Editing a minibinder against a Clostridium PAS domain

The binder covered a largely hydrophobic stretch of β-strands and adjoining loops, rich in tyrosine and isoleucine, on a PAS domain-containing protein from an uncultured Clostridium species. The starting design was a helical minibinder of 75 residues.

Target sequence: MPLAFCVIELVFDEKGHGVDFVFRYCNEMMADVEGIPISEMINRSFYEVFENGDKKWLVTYADVALNGNKHTLTDYSPEINKHLTIYCYQPIPGYCACILIPK

Starting binder sequence: SKEEIIKAIDELFEKNPDDFAEILGPRKLVEWYERLTGKNLSSLSAFASGEAIRELAEVFIKSLREQARELVEEN

The two are predicted to dock like this:
């Protein structure tokens, strides 16, 4: 069963508030799930990659990246027409790792 | 099943060390390794061999893999 995986880095504004994420690693299945080539995601922010504000989990990812909390989320990928279970964990402070499992 | 997911996680991280190092690049990889282990690699040349960079990637990938397995087993 192929899994999608990424590591994202929390970005802060001038006042120290987390406001965005940057993709630092994505596997090929992650590109399939998003319908975006890896080369167009790596080192790009969520605001650059997701034009319509497909950023509904930013607060949750920030909680992972800042506080080390673990989260399990569900979502839908129209690109592969599948629901996803998403496991989130902190690999190092300031980062969120996501494992996406198509259902 | 949880067992199938764990196996898929193992396969995911076994197949990616070269891709991981290539995508992340040596500077970010050294940063991650230092933050993960607490070790100081500032004296390690950023121009060290590709094998040295690959070894750093393997340490971080092993940590990512173990944390991912633990998370799935807990849920």

All structures and outcomes here were computed, not measured in an assay. Each mutant was made from the running best, initially the starting design, and compared with it. Edits always refer to the binder, and residues on the other chain are marked as the target's.

1. The first mutant carried F20M and F60L, and its predicted binding was on par with that of the running best. In helix 2, methionine lay against target Y25 as phenylalanine had, while in helix 5 leucine lost a faint contact with target P91 and I92. Neither ring seemed essential, and the edits were not kept.

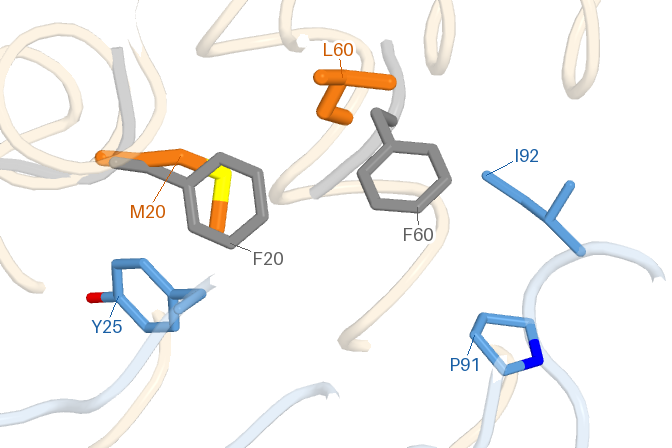
F20M and F60L with target Y25, P91 and I92; in close-ups, old side chains are gray, new ones orange and target residues blue. Throughout, dashed lines are the polar contacts of just the one model drawn; some don't hold up in repeat predictions, and the text doesn't count them.

2. Once A68Y was made, the binder was predicted to grip the target more loosely than the running best. Alanine in helix 5 had rested on target Y89. Tyrosine also reached target F5, Y87, A97 and I99 and hydrogen-bonded to the target backbone, but binder L64 and L71 lost interactions with target Y89. The large ring probably disturbed the seating of its helix, and it was discarded.

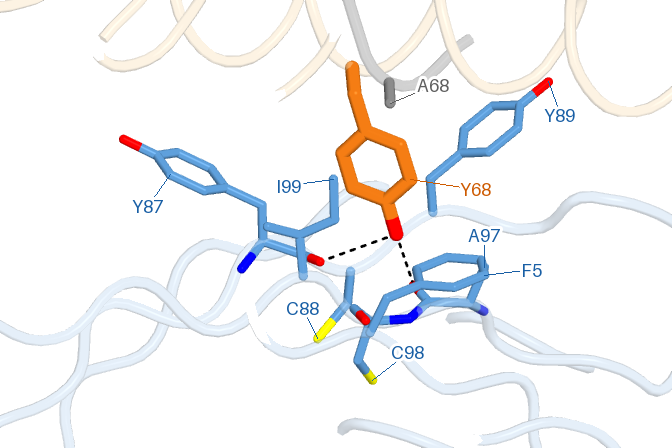
A68Y with target F5, Y87, Y89, A97 and I99.

3. The binder bearing F13R and L64E was predicted to engage the target far less tightly than the running best. Both original side chains had touched target F5, and binder L64 also met target Y89 and P91. The mutant could not be placed reliably and was dropped. Burying charges on this nonpolar patch was a likely cost, though the two edits could not be separated.

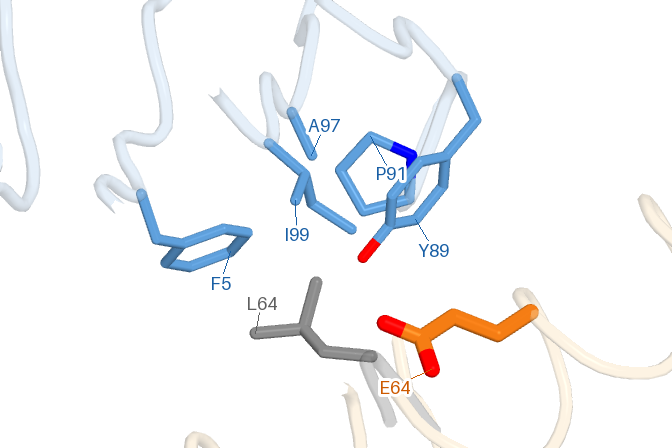
L64E, laid onto the earlier pose, with target F5, Y89 and P91.

4. For the I9A mutant, predicted binding was weaker than that of the running best. Isoleucine in helix 1 had grazed target L3 and I99, and alanine grazed only the former. So small a contact change hardly explained the result; the larger side chain may also have supported the binder's own core. Isoleucine stayed.

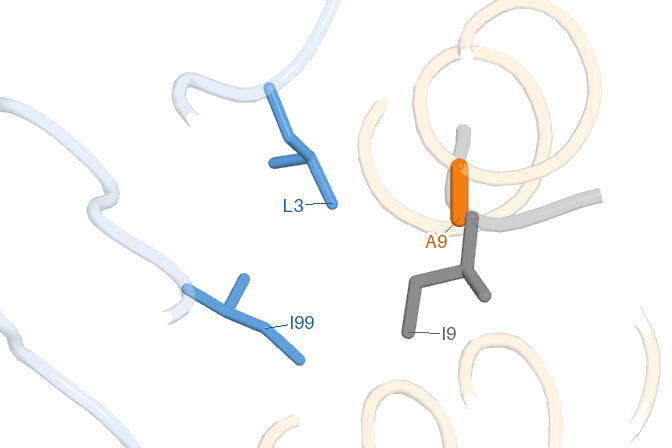
I9A with target L3 and I99.

5. With I9V in place, the binder was expected to hold the target about as tightly as the running best. Valine, like alanine, brushed only target L3, which suggested that branched hydrophobic bulk mattered more than reaching target I99. Elsewhere, binder N75 gained a hydrogen bond to target T72. The edit was not adopted.

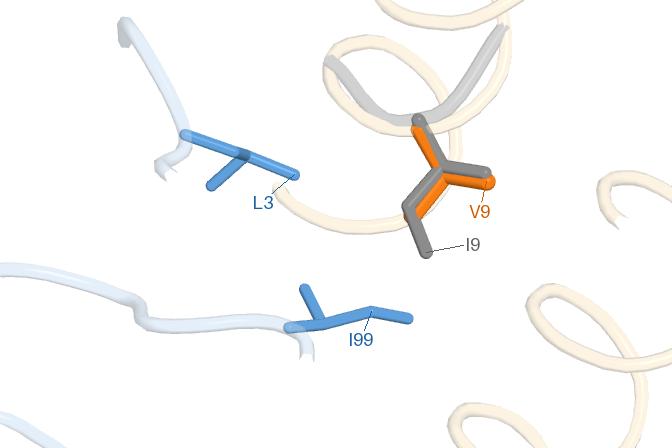
I9V with target L3 and I99.

6. The binder carrying L44P and N75Q was predicted to engage the target more tightly, and it became the running best. Position 44 in helix 4 had no lasting contact before or after. At the C-terminus, glutamine kept asparagine's contact with target Y87 and added a hydrogen bond to target T72. Its longer reach may have helped, but mutant 5 had formed a similar bond without benefit, and the proline could have contributed.

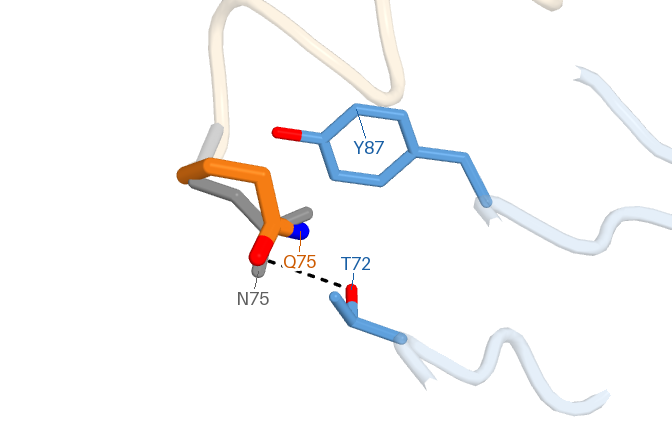
N75Q with target T72 and Y87.

7. The next mutant combined A8G, L12F, E31K and L36F, and its modelled binding was much weaker than that of the running best. The binder sat differently: position 8 left target L3, position 12 moved from target F5 to target K70, Y87 and Y89, and positions 31 and 36 lost touch with the target. Glycine may have loosened helix 1, or the new rings may not have fitted. None was kept.

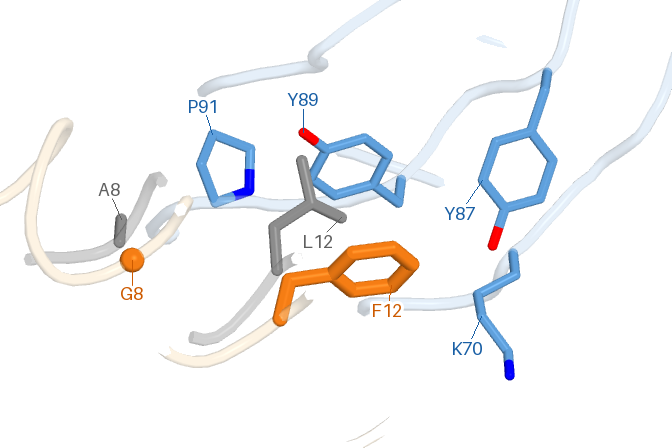
L12F and A8G, with the old binder laid onto the new pose, near target K70, Y87, Y89 and P91.

8. Once I23V, L24N, L71F and E74R were made, the predicted grip was looser than that of the running best. Valine retained target Y25 and I42, asparagine hydrogen-bonded to the backbone of target R24, and phenylalanine spread onto target H71 and C88. Arginine, however, replaced a salt bridge to target K70 with a like charge. That repulsion was one plausible cause, and the set was rejected.

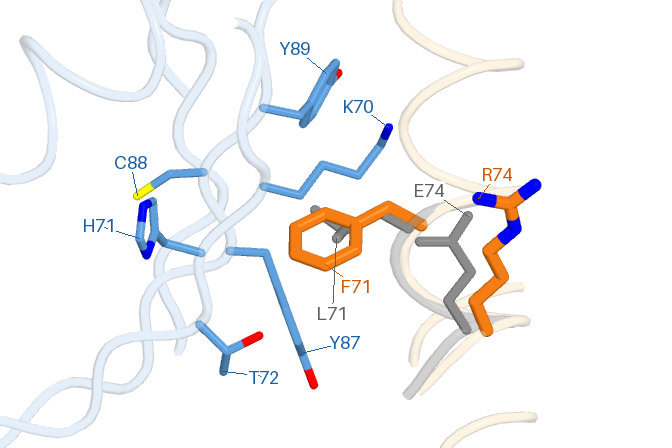
L71F and E74R with target K70, H71, Y87, C88 and Y89.

9. The binder bearing D19T and A68Q was predicted to engage the target far less tightly than the running best. Position 19 lost a slight contact with target Y25. Glutamine at 68 reached target F5 and I99 and hydrogen-bonded to target Y89. As with tyrosine, the extra contacts suggested crowding where alanine had fitted, although D19T may have shared the cost. Both edits were dropped.

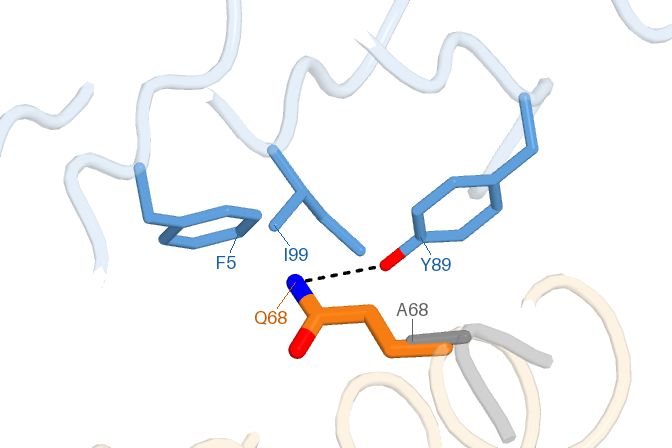
A68Q with target F5, Y89 and I99.

10. For the mutant with I9T and Q75F, computed binding was far weaker than that of the running best. Threonine gave up target I99 and only skimmed target L3. Phenylalanine, unable to hydrogen-bond through its side chain, left target T72 and Y87 for target T85. The binder shifted, and its L64 and A68 lost interactions with target Y89. Either edit could have unseated it, and neither was retained.

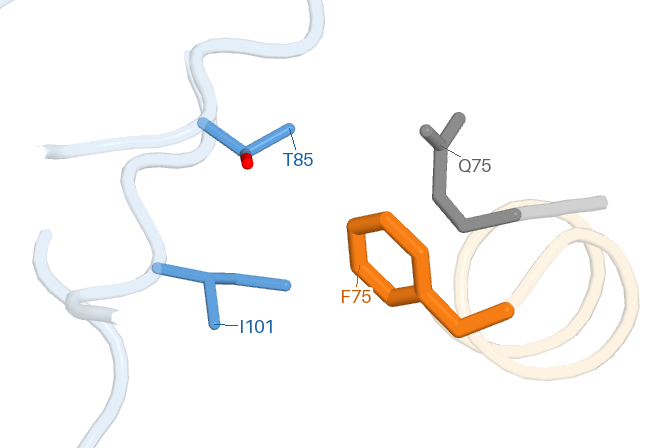
Q75F, with the old binder laid onto the new pose, near target T85 and I101.

11. After I5F and L64N, the binder was expected to grip more loosely than the running best. Phenylalanine in helix 1 added target L3 and Y87 to the existing contact with target I101, while binder V72 lost target Y87, perhaps displaced by the ring. Asparagine traded leucine's nonpolar contacts for a hydrogen bond to target Y89. The pair was not carried forward.

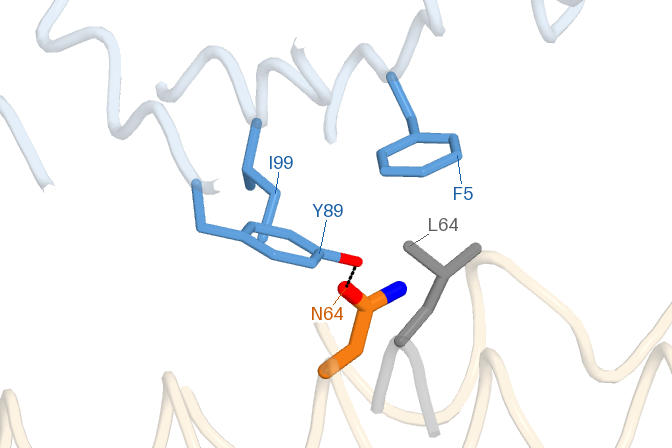
L64N, with the old binder laid onto the new pose, near target F5, Y89 and I99.

12. The binder bearing L64N alone was predicted to engage the target more tightly, and it became the running best. Leucine had touched target F5, Y89 and P91 and bonded to that tyrosine through its backbone. Asparagine lay against target Y89 and offered it a side-chain hydrogen bond. A compact, neutral amide apparently suited this spot, which pointed to I5F as the liability in mutant 11.

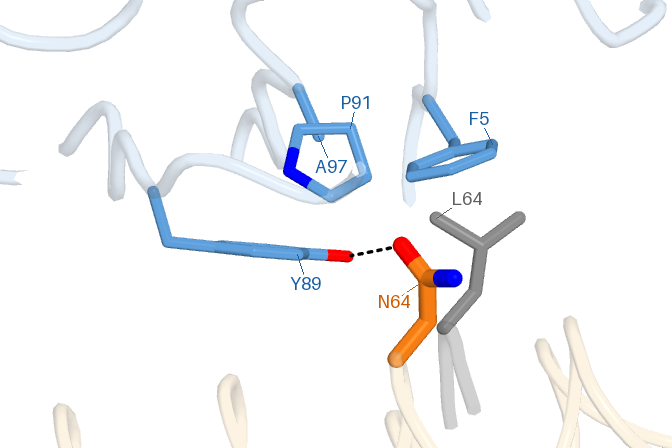
L64N with target F5, Y89, P91 and A97.

13. The N16S and W32A mutant had much weaker predicted binding than the running best. Loop position 16 stayed clear of the target. Tryptophan in helix 3 had spanned target V7, I92 and Y95, hydrogen-bonding to the last, whereas alanine reached only target I92. Losing that broad ring was the likelier cause, and the mutant was set aside.

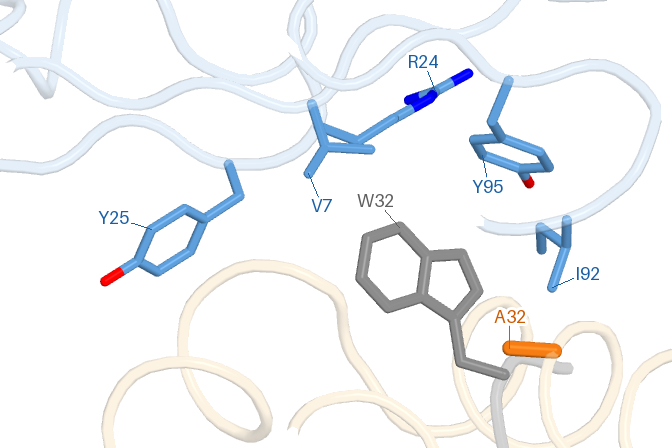
W32A with target V7, R24, I92 and Y95.

14. Once E11R, K28F, G50P and L71V were made, the binder was predicted to grip more tightly, and all were carried into the running best. In helix 3, lysine had formed a salt bridge with target E9 but sat near the positive target R24. Phenylalanine gave up the bridge, removed that repulsion and lay against target R24 and Y95, a plausible gain. Valine preserved leucine's contacts with target K70, Y87 and Y89, position 11 still grazed target M1, and position 50 stayed off the interface. No single edit could be credited.

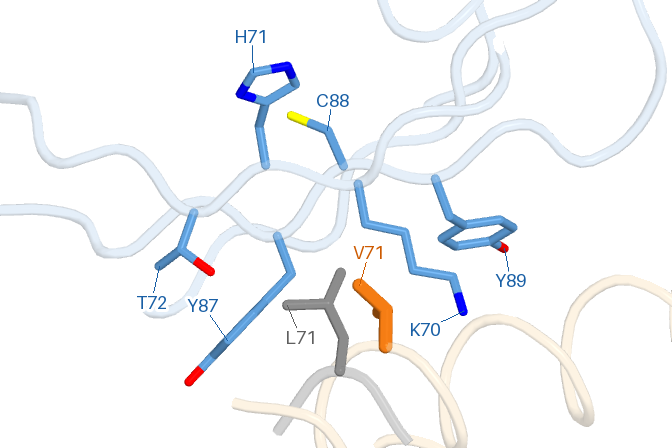
L71V with target K70, Y87 and Y89.

15. The binder carrying R11E, I23T, N64L and V71A was predicted to engage the target far less tightly than the running best. Leucine removed the side-chain hydrogen bond to target Y89, alanine lost target Y87, and glutamate left target M1. Threonine still met target Y25 and I42, but with a more polar surface. Several losses may have added up, and the edits were discarded.

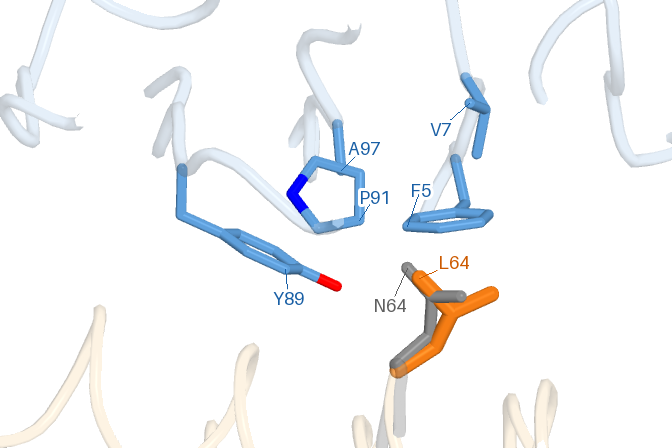
N64L with target F5, Y89 and P91.

16. For the mutant with I23T and V71I, modelled binding was far weaker than that of the running best. Threonine kept the same partners, isoleucine added target C88, and binder E74 no longer lay against target K70. These changes did little to explain so large a drop, though a hydroxyl against target Y25 and I42 may have been costly. Neither edit was kept.

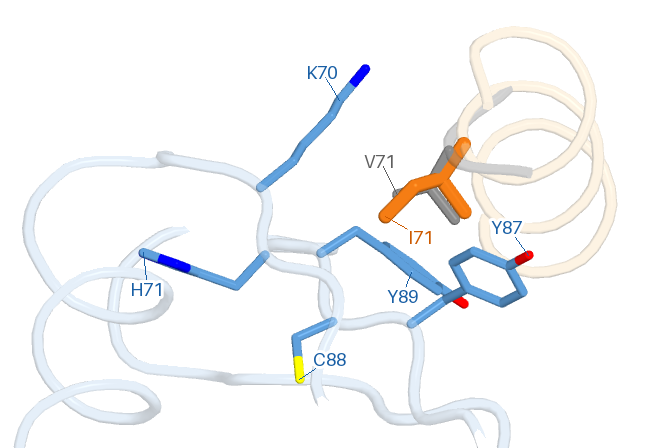
V71I with target K70, Y87, C88 and Y89.

17. With N16S and K39I, the binder was expected to hold the target about as tightly as the running best, which stayed in place. Neither loop position made lasting contact before or after. The apparent tolerance of N16S strengthened the case against W32A in mutant 13.

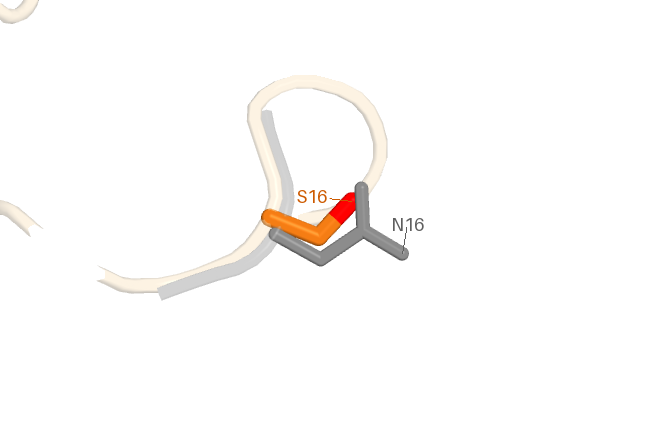
N16S, with no target residue close enough to be drawn.

18. The binder bearing F20W, L24G, F28Q and E74D was predicted to engage the target far less tightly than the running best. The original residues had covered target Y25, R24 and Y95 and formed a salt bridge with target K70. No dependable placement emerged for the mutant, so its contacts could not be read. Stripping hydrophobic surface from positions 24 and 28 may have contributed, and the set was dropped.

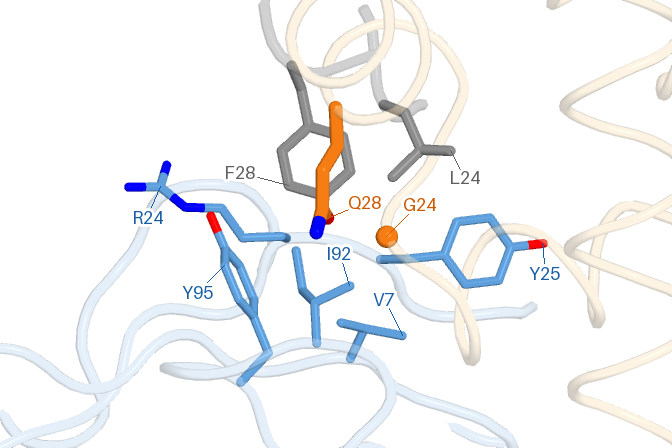
F28Q and L24G, laid onto the earlier pose, with target R24, Y25 and Y95.

19. The mutant with I23T and W32L had far weaker predicted binding than the running best and was not kept. Leucine retained target I92 but lost tryptophan's contacts with target V7, P91 and Y95, while threonine still met target Y25 and I42. Every mutant containing I23T or a smaller residue at 32 had fared much worse, though neither change was tested alone.

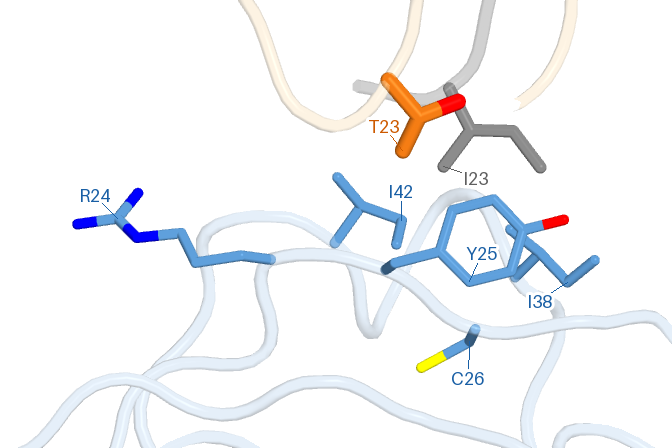
I23T with target Y25, I38 and I42.

The best design overall was mutant 14, predicted to bind far better than the start, with a confidently modelled interface. It carried E11R, K28F, L44P, G50P, L64N, L71V and N75Q.

Final binder sequence: SKEEIIKAIDRLFEKNPDDFAEILGPRFLVEWYERLTGKNLSSPSAFASPEAIRELAEVFIKSNREQAREVVEEQ

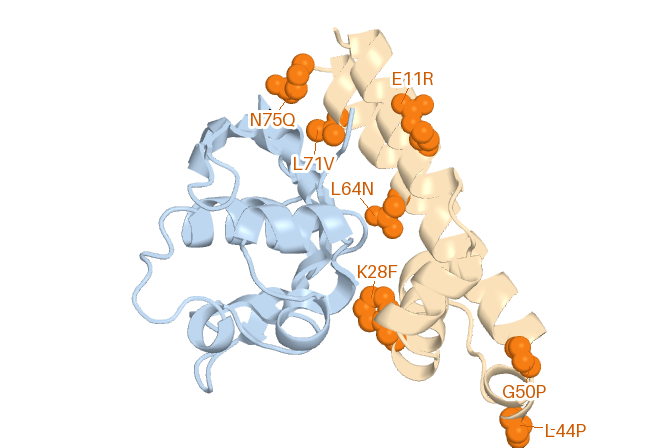
The final complex, with the target pale blue, the binder pale orange and side chains that differ from the start as orange spheres.

For this target, the predictions favored hydrophobic coverage with a few well-placed polar groups. Binder I5, A8, I9, L12 and F13 covered target L3, F5 and I101, with isoleucine or valine suiting position 9. Binder F20, I23 and L24 gave target Y25 a nonpolar partner, and binder F28 and W32 laid aromatic rings over the patch around target R24, V7, I92 and Y95.

Along helix 5 and the C-terminus, the favored residues were asparagine at 64 to hydrogen-bond with target Y89, a small alanine at 68, a medium aliphatic residue at 71, glutamate at 74 opposite target K70, and glutamine at 75 near target T72. Since many edits came in groups, the cautions were partly inferred: avoid bulk at 5 and 68, charges against target F5, positive residues beside target R24 or K70, threonine at 23, and shrinking the tryptophan at 32.